# Nanobody swaps against a BrnT family toxin

The target is a bacterial BrnT family toxin: MNFEWDEAKNRANIKKHGVSCNEAATIFADKNILSLPDEEHSEAEERWVSVGISKTLKVLFVAHLSLTPQNGGTIRIFSARKAEPDEERDYAASAVTPENRTA

The starting nanobody, numbered sequentially along its chain, is: QVQLQESGGGLVQAGGSLRLSCAASGISISSKHMAWYRQTPGKQRERIAIIYRGGSTNYVDSVKGRFTISRDDAKNTMYLQMNSLIPEDTAVYYCNLYLLRESSLRVFWGRGTQVTVSS

Backbone model:
């Protein structure tokens, strides 16, 4: 898995959101990552969002392209931010220890 | 208010089949991505199948060829057909709906339904 980004956009993202693309890339090691296509689109461009936990244990919302097998599995990151509190809570639900359910 | 309600769980013998349903209320499932998760005691939830808004699907290897995710947007319901069940499939199964907006993602979870596979 390879990652790329425009360095000027990375600096703008750090200024605006306090998150580097380098940190954003670390969410792709999260086994519970949520990756979703943003829209139906042409085969030339696949826009995605991913929500996952970073190496520094922050839940991030990352916008990216998936440059899949014809490009060696490269992900191009173009923005990232901390998840909003409700997004974080929804994501964190996957970490709940199972219990007997009485409904 | 958005609610997801799983049904169709229960006790089934190994080799058997079961069909789970996830009925949504307070939101249309049309144009939304949806998924099934399962959770066994002492482990984190595992996403086992996803169905995208366009109808394409993806599965983890442990259920490929045995489980089929599907949707009926007119009934506002997602399904999981589980065939050739094995004791390792015993878990609480959760349905999941993603609401993706221009600048945010909301994730809705069902309350879960127990599936128990006996030998």
């Amino acid at each position: 898995m390879n990652f790329e980004w425009d360095e000027a956009k990375n600096r703008a993202n750090i200024k605006k959101h306090g998150v580097s693309c380098n940190e954003a890339a670390t969410i792709f090691a999260d086994k519970n990552i949520l990756s979703l296509p943003d829209e139906e689109h042409s085969e030339a461009e696949e826009r995605w969002v991913s929500v996952g936990i970073s190496k520094t244990l922050k839940v991030l919302f990352v916008a990216h392209l998936s440059l899949t097998p014809q490009n060696g599995g490269t992900i191009r990151i173009f923005s990232a931010r901390k998840a909003e509190p409700d997004e974080e809570r929804d994501y964190a639900a996957s970490a709940v220890t199972p219990e007997n359910r009485t409904a | 208010q958005v609610q997801l309600q799983e049904s169709g769980g229960g006790l089934v013998q190994a080799g058997g089949s079961l069909r789970l349903s996830c009925a949504a209320s307070g939101i249309s499932i049309s144009s939304k991505h949806m998924a099934w998760y399962r959770q066994t005691p002492g482990k984190q939830r595992e996403r086992i199948a996803i169905i995208y808004r366009g109808g394409s699907t993806n599965y983890v290897d442990s259920v490929k060829g045995r489980f089929t995710i599907s949707r009926d947007d007119a009934k506002n319901t997602m399904y999981l057909q589980m065939n050739s069940l094995i004791p390792e499939d015993t878990a609480v199964y959760y349905c999941n709906l993603y609401l993706l907006r221009e600048s945010s993602l909301r994730v809705f979870w069902g309350r879960g339904t127990q599936v128990t596979v006996s030998s």

All structures and binding changes here are computed predictions, with none measured in the lab.

## R53N and L100K

Problem: Binder R53 in CDR2 forms a salt bridge with target E39, and L100 in CDR3 packs against target D38 and V49. How do asparagine and lysine compare with the starting design, our baseline?

Solution: The mutant ranks worse and has no reliable pose. Lysine may put a charge where a nonpolar group fits, but either swap could be responsible.

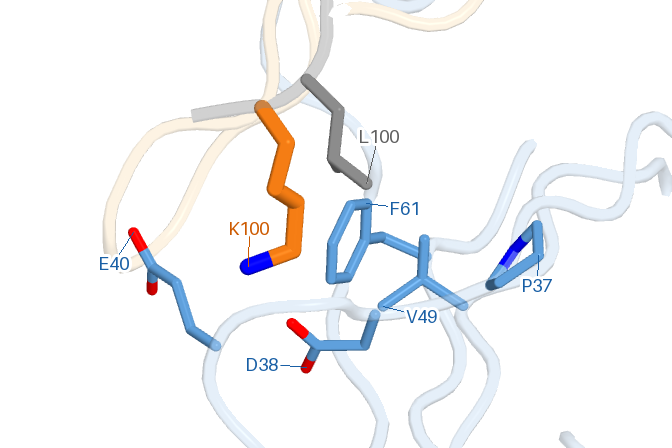
Binder L100K near target D38, V49 and F61, with the old side chain gray, the new one orange and target residues blue. These views use one predicted model apiece and draw its polar contacts as dashes; only those that persist from model to model count as bonds in the text.

## Y52F and R106N

Problem: Binder Y52 in CDR2 rests on target P37, while R106 in CDR3 pairs with target D90. What do phenylalanine and asparagine do?

Solution: The pair is predicted to be damaging, and placement becomes uncertain. Losing the hydroxyl, the salt bridge or both may matter.

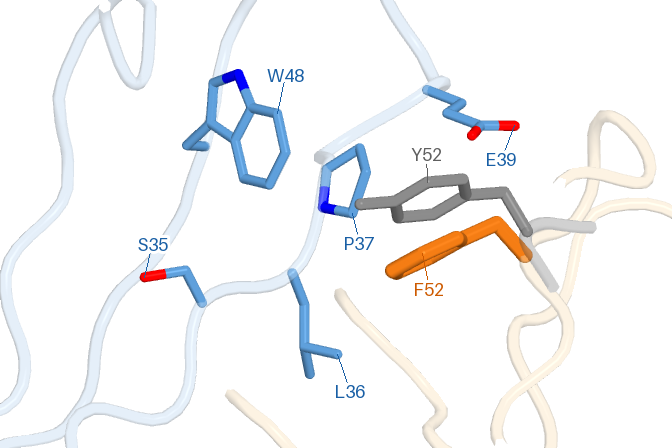
Binder Y52F near target L36, P37 and W48.

## Y52H and Y98N

Problem: Binder Y52 contacts target P37, and Y98 in CDR3 covers target L34 and L36. What if both become smaller and more polar?

Solution: This is a poorer predicted binder, without a dependable pose. Histidine and asparagine probably offer these nonpolar residues less to pack against.

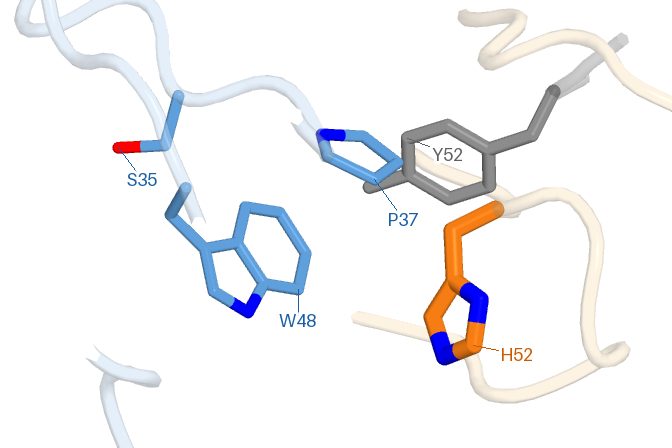
Binder Y52H near target S35, P37 and W48.

## L99A and S103G

Problem: In CDR3, binder L99 has no lasting target contact, and S103 hydrogen-bonds through its backbone to target R81. Can both be trimmed?

Solution: By the model, the mutant is less likely to bind, and its pose is unresolved. Contacts do not explain this, though the swaps might loosen the loop.

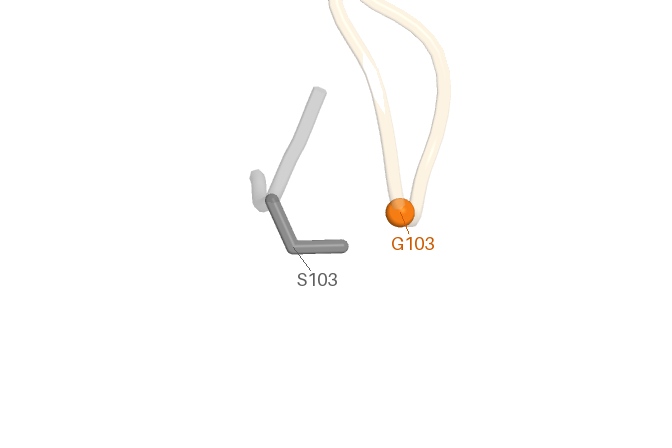
Binder S103G overlaid on the baseline pose, with no target residue close enough to draw.

## G54R and V107R

Problem: Binder G54 in CDR2 makes no consistent contact. V107 in CDR3 packs against target D90 and bonds to it through the backbone. How do arginines fare?

Solution: The mutant ranks better and becomes the baseline. R107 keeps the D90 contacts, reaches target L34 and hydrogen-bonds to target S94, while R54 finds no steady partner. The long, polar-tipped side chain at 107 plausibly helps, although its effect is not isolated.

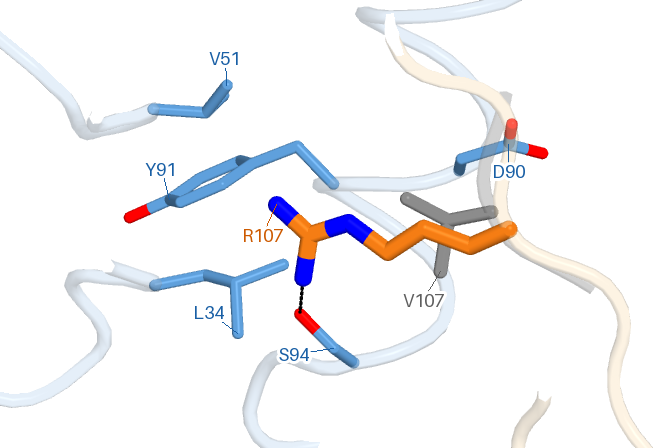
Binder V107R near target L34, D90 and S94.

## S104Y and R107L

Problem: Binder S104 in CDR3 only grazes target F61, R81 and E87. R107 engages target L34, D90 and S94. What follows from tyrosine and leucine?

Solution: We expect a weaker binder. Y104 hydrogen-bonds to target D86 and packs against it and E87. L107 retains L34 and D90 but lacks the S94 bond, and binder Y98 loses target L34. These losses may outweigh the gains.

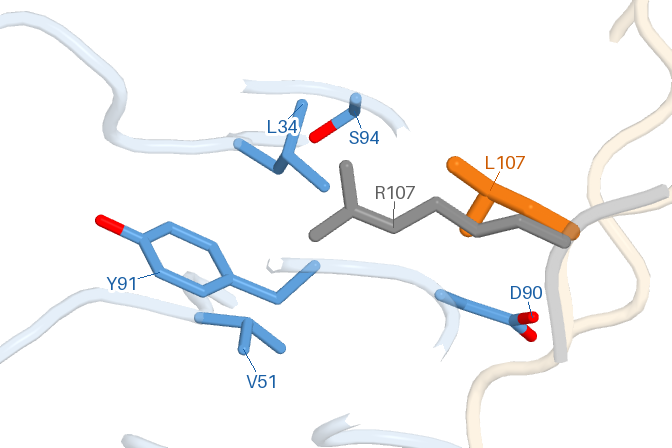
Binder R107L near target L34, D90 and S94.

## S104Y and R107K

Problem: Binder S104 again becomes tyrosine. What if R107, beside target L34, D90 and S94, becomes lysine?

Solution: The mutant ranks far worse, with no trustworthy pose. Only position 107 differs from the previous mutant, so lysine appears less suitable than leucine here. Positive charge alone seems insufficient.

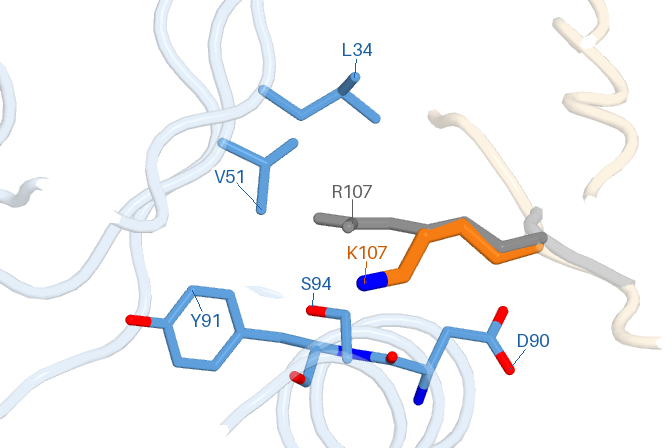
Binder R107K overlaid on the baseline pose near target L34, D90 and S94.

## R53S and S104L

Problem: Binder R53 now just brushes target E39 and E40, and S104 skims target F61, R81 and E87. How do serine and leucine perform?

Solution: This is a far better predicted binder and the new baseline. Both new residues touch the target only lightly. Elsewhere, binder L100 gains packing against target F61, and binder R106 loses a salt bridge to target D86. CDR3 may sit more favorably, but the contacts do not explain so large a gain.

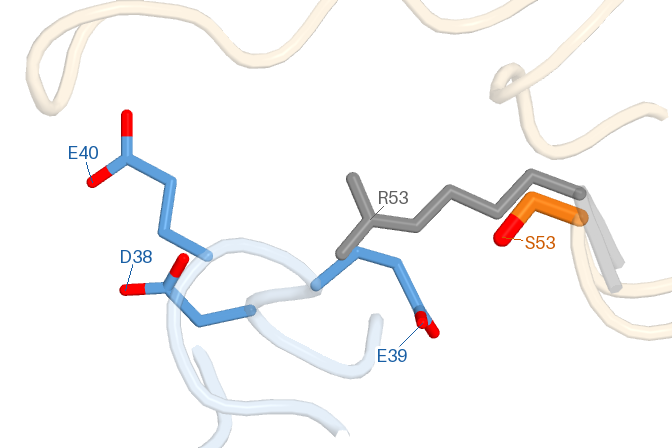
Binder R53S near target D38, E39 and E40.

## E102G and R106Y

Problem: In CDR3, binder E102 lightly touches target E40, as R106 does target D86 and D90. What happens with glycine and tyrosine?

Solution: The mutant ranks worse. Neither replacement holds a target contact, and binder R107 loses its backbone bond to target D90. That loss may contribute.

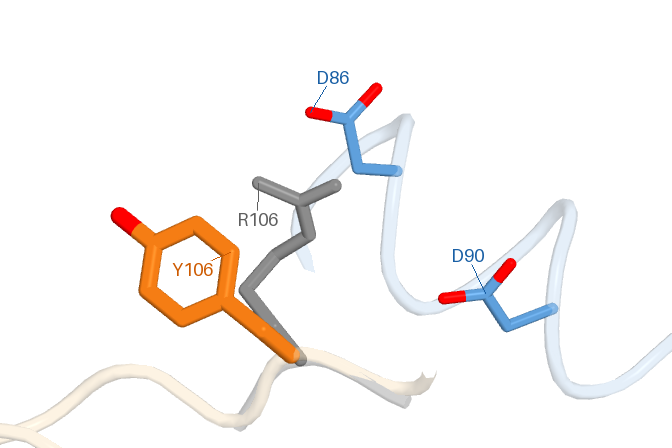
Binder R106Y near target D86 and D90.

## Y52D and Y98N

Problem: Binder Y52 lies against target P37, and Y98 against target L34 and L36. Can aspartate and asparagine stand in?

Solution: The swaps are predicted to be highly damaging, and no convincing pose emerges. Short polar groups probably cover this patch poorly, and aspartate adds negative charge near an acidic target loop.

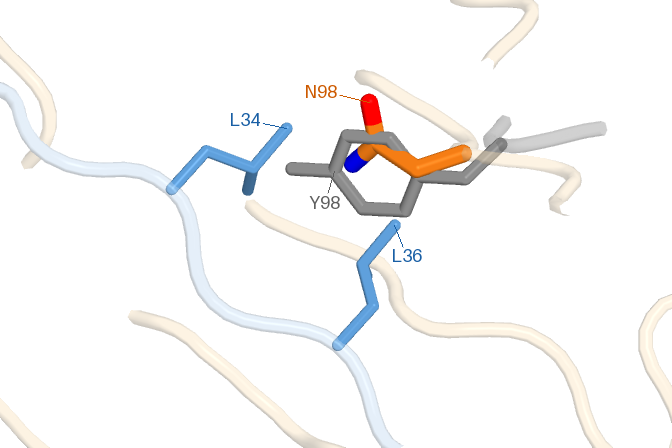
Binder Y98N near target L34 and L36.

## E102G and S103G

Problem: Binder E102 grazes target E40, and the S103 backbone bonds to target R81. What do adjacent glycines do?

Solution: They are predicted to be tolerated, ranking about level with the baseline, which stays. G103 keeps the R81 bond, and G102 makes a backbone bond to target E40. Such bonds need no side chain. This casts suspicion on the earlier partners of these swaps, L99A and R106Y, without settling the matter.

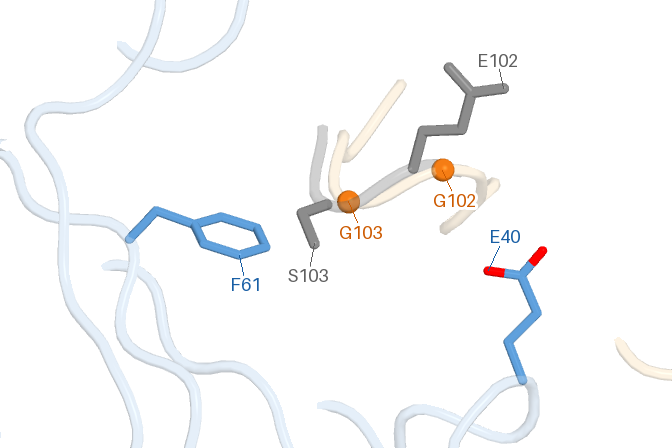
Binder E102G and S103G near target E40 and F61.

## Y98V and L105F

Problem: Binder Y98 covers target L34 and L36. L105 in CDR3 packs against target V51 and bonds through its backbone to target E87. How do valine and phenylalanine compare?

Solution: By the model, binding is much less likely, and the pose is uncertain. Both replacements are hydrophobic, so shape may be the issue: valine could fall short, or phenylalanine could crowd its site.

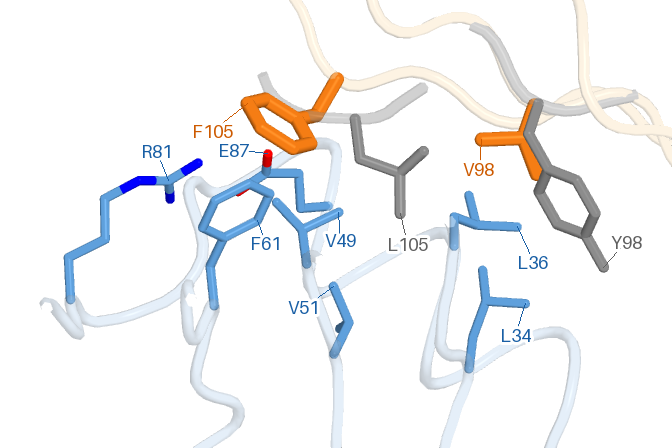
Binder Y98V and L105F overlaid on the baseline pose near target L34, L36, V51 and E87.

## Y52W and L100V

Problem: Binder Y52 meets target P37, while L100 nestles against target D38, V49 and F61. What if the first grows and the second shrinks?

Solution: A much weaker binder is expected, with no settled placement. Tryptophan may be too bulky, or valine too short.

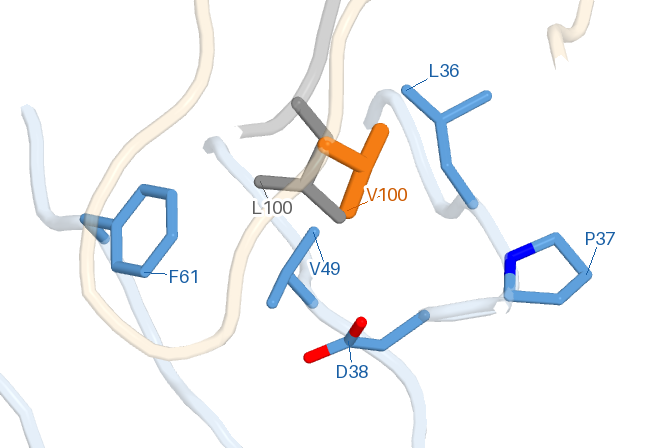
Binder L100V near target D38, V49 and F61.

## H33Y and R107V

Problem: Binder H33 in CDR1 packs against target L36, P37 and E39 and hydrogen-bonds to the P37 backbone. R107 contacts target L34 and D90. What do tyrosine and a return to valine bring?

Solution: The mutant ranks far worse and lacks a credible pose. Tyrosine may break the backbone bond, while valine probably gives up the reach to L34.

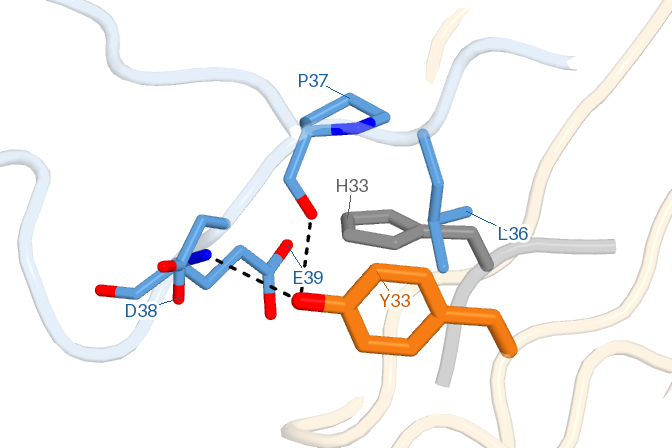
Binder H33Y near target L36, P37 and E39.

## L100H and E102K

Problem: Binder L100 packs against target D38, V49 and F61, and E102 brushes target E40. How do histidine and lysine fare?

Solution: This is a much poorer predicted binder, with no firm pose. Lysine might seem suited to the acidic loop, but a polar ring at 100 could disrupt the packing. Their effects cannot be separated.

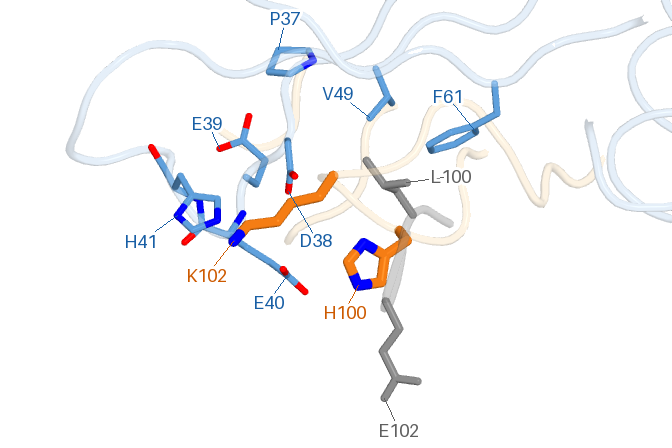
Binder L100H and E102K overlaid on the baseline pose near target D38, E40, V49 and F61.

## Y98M and R106Y

Problem: Binder Y98 packs against target L34 and L36, while R106 skims target D86 and D90. What results from methionine and tyrosine?

Solution: The pair is predicted to be advantageous and is kept. M98 retains both leucine contacts, and Y106 has no steady partner. The pose shifts: binder Y52 gains target W48, L100 gains target L36, and L105 packs against target E87, although binder R107 loses its backbone bond to target D90. Flexible methionine may permit a closer fit, but neither swap is tested alone.

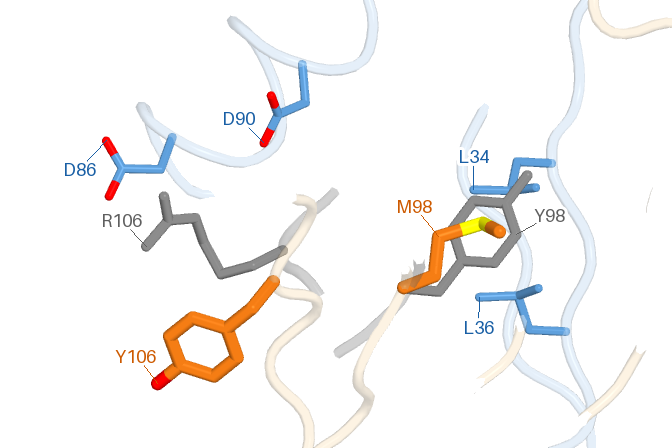
Binder Y98M and R106Y near target L34, L36, D86 and D90.

## What this target wants

The best design carries R53S, G54R, Y98M, S104L, R106Y and V107R. It has a confidently modelled interface and ranks far better than the start: QVQLQESGGGLVQAGGSLRLSCAASGISISSKHMAWYRQTPGKQRERIAIIYSRGSTNYVDSVKGRFTISRDDAKNTMYLQMNSLIPEDTAVYYCNLMLLRESLLYRFWGRGTQVTVSS

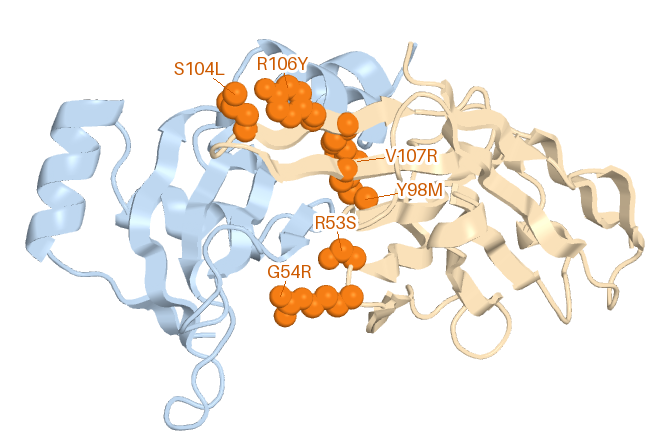
The final complex, with the target pale blue, the binder pale orange and changed side chains as orange spheres.

The predictions favor close nonpolar packing over target L34, L36, P37, W48, V49 and F61. On the binder, that means tyrosine at 52, methionine at 98 and leucine at 100, with H33 bonding to the target P37 backbone.

Around this patch, they favor binder R107 against target L34 and D90, and backbone bonds from binder 103 to target R81 and from L105 to target E87. Positions 102 and 103 tolerate glycine together. Serine at 53 and leucine at 104 are favored as a pair, and in the final pose binder S53 hydrogen-bonds to target E39 while R54 forms a salt bridge with it. Framework residues Q44, R45, R47 and W109 contact target N32, A93, I33 and D90, respectively.

The predictions argue against short side chains at binder 98, lysine at 107, and replacing H33, Y52, L100 or L105. Because every mutant combines two swaps, these preferences remain inferences.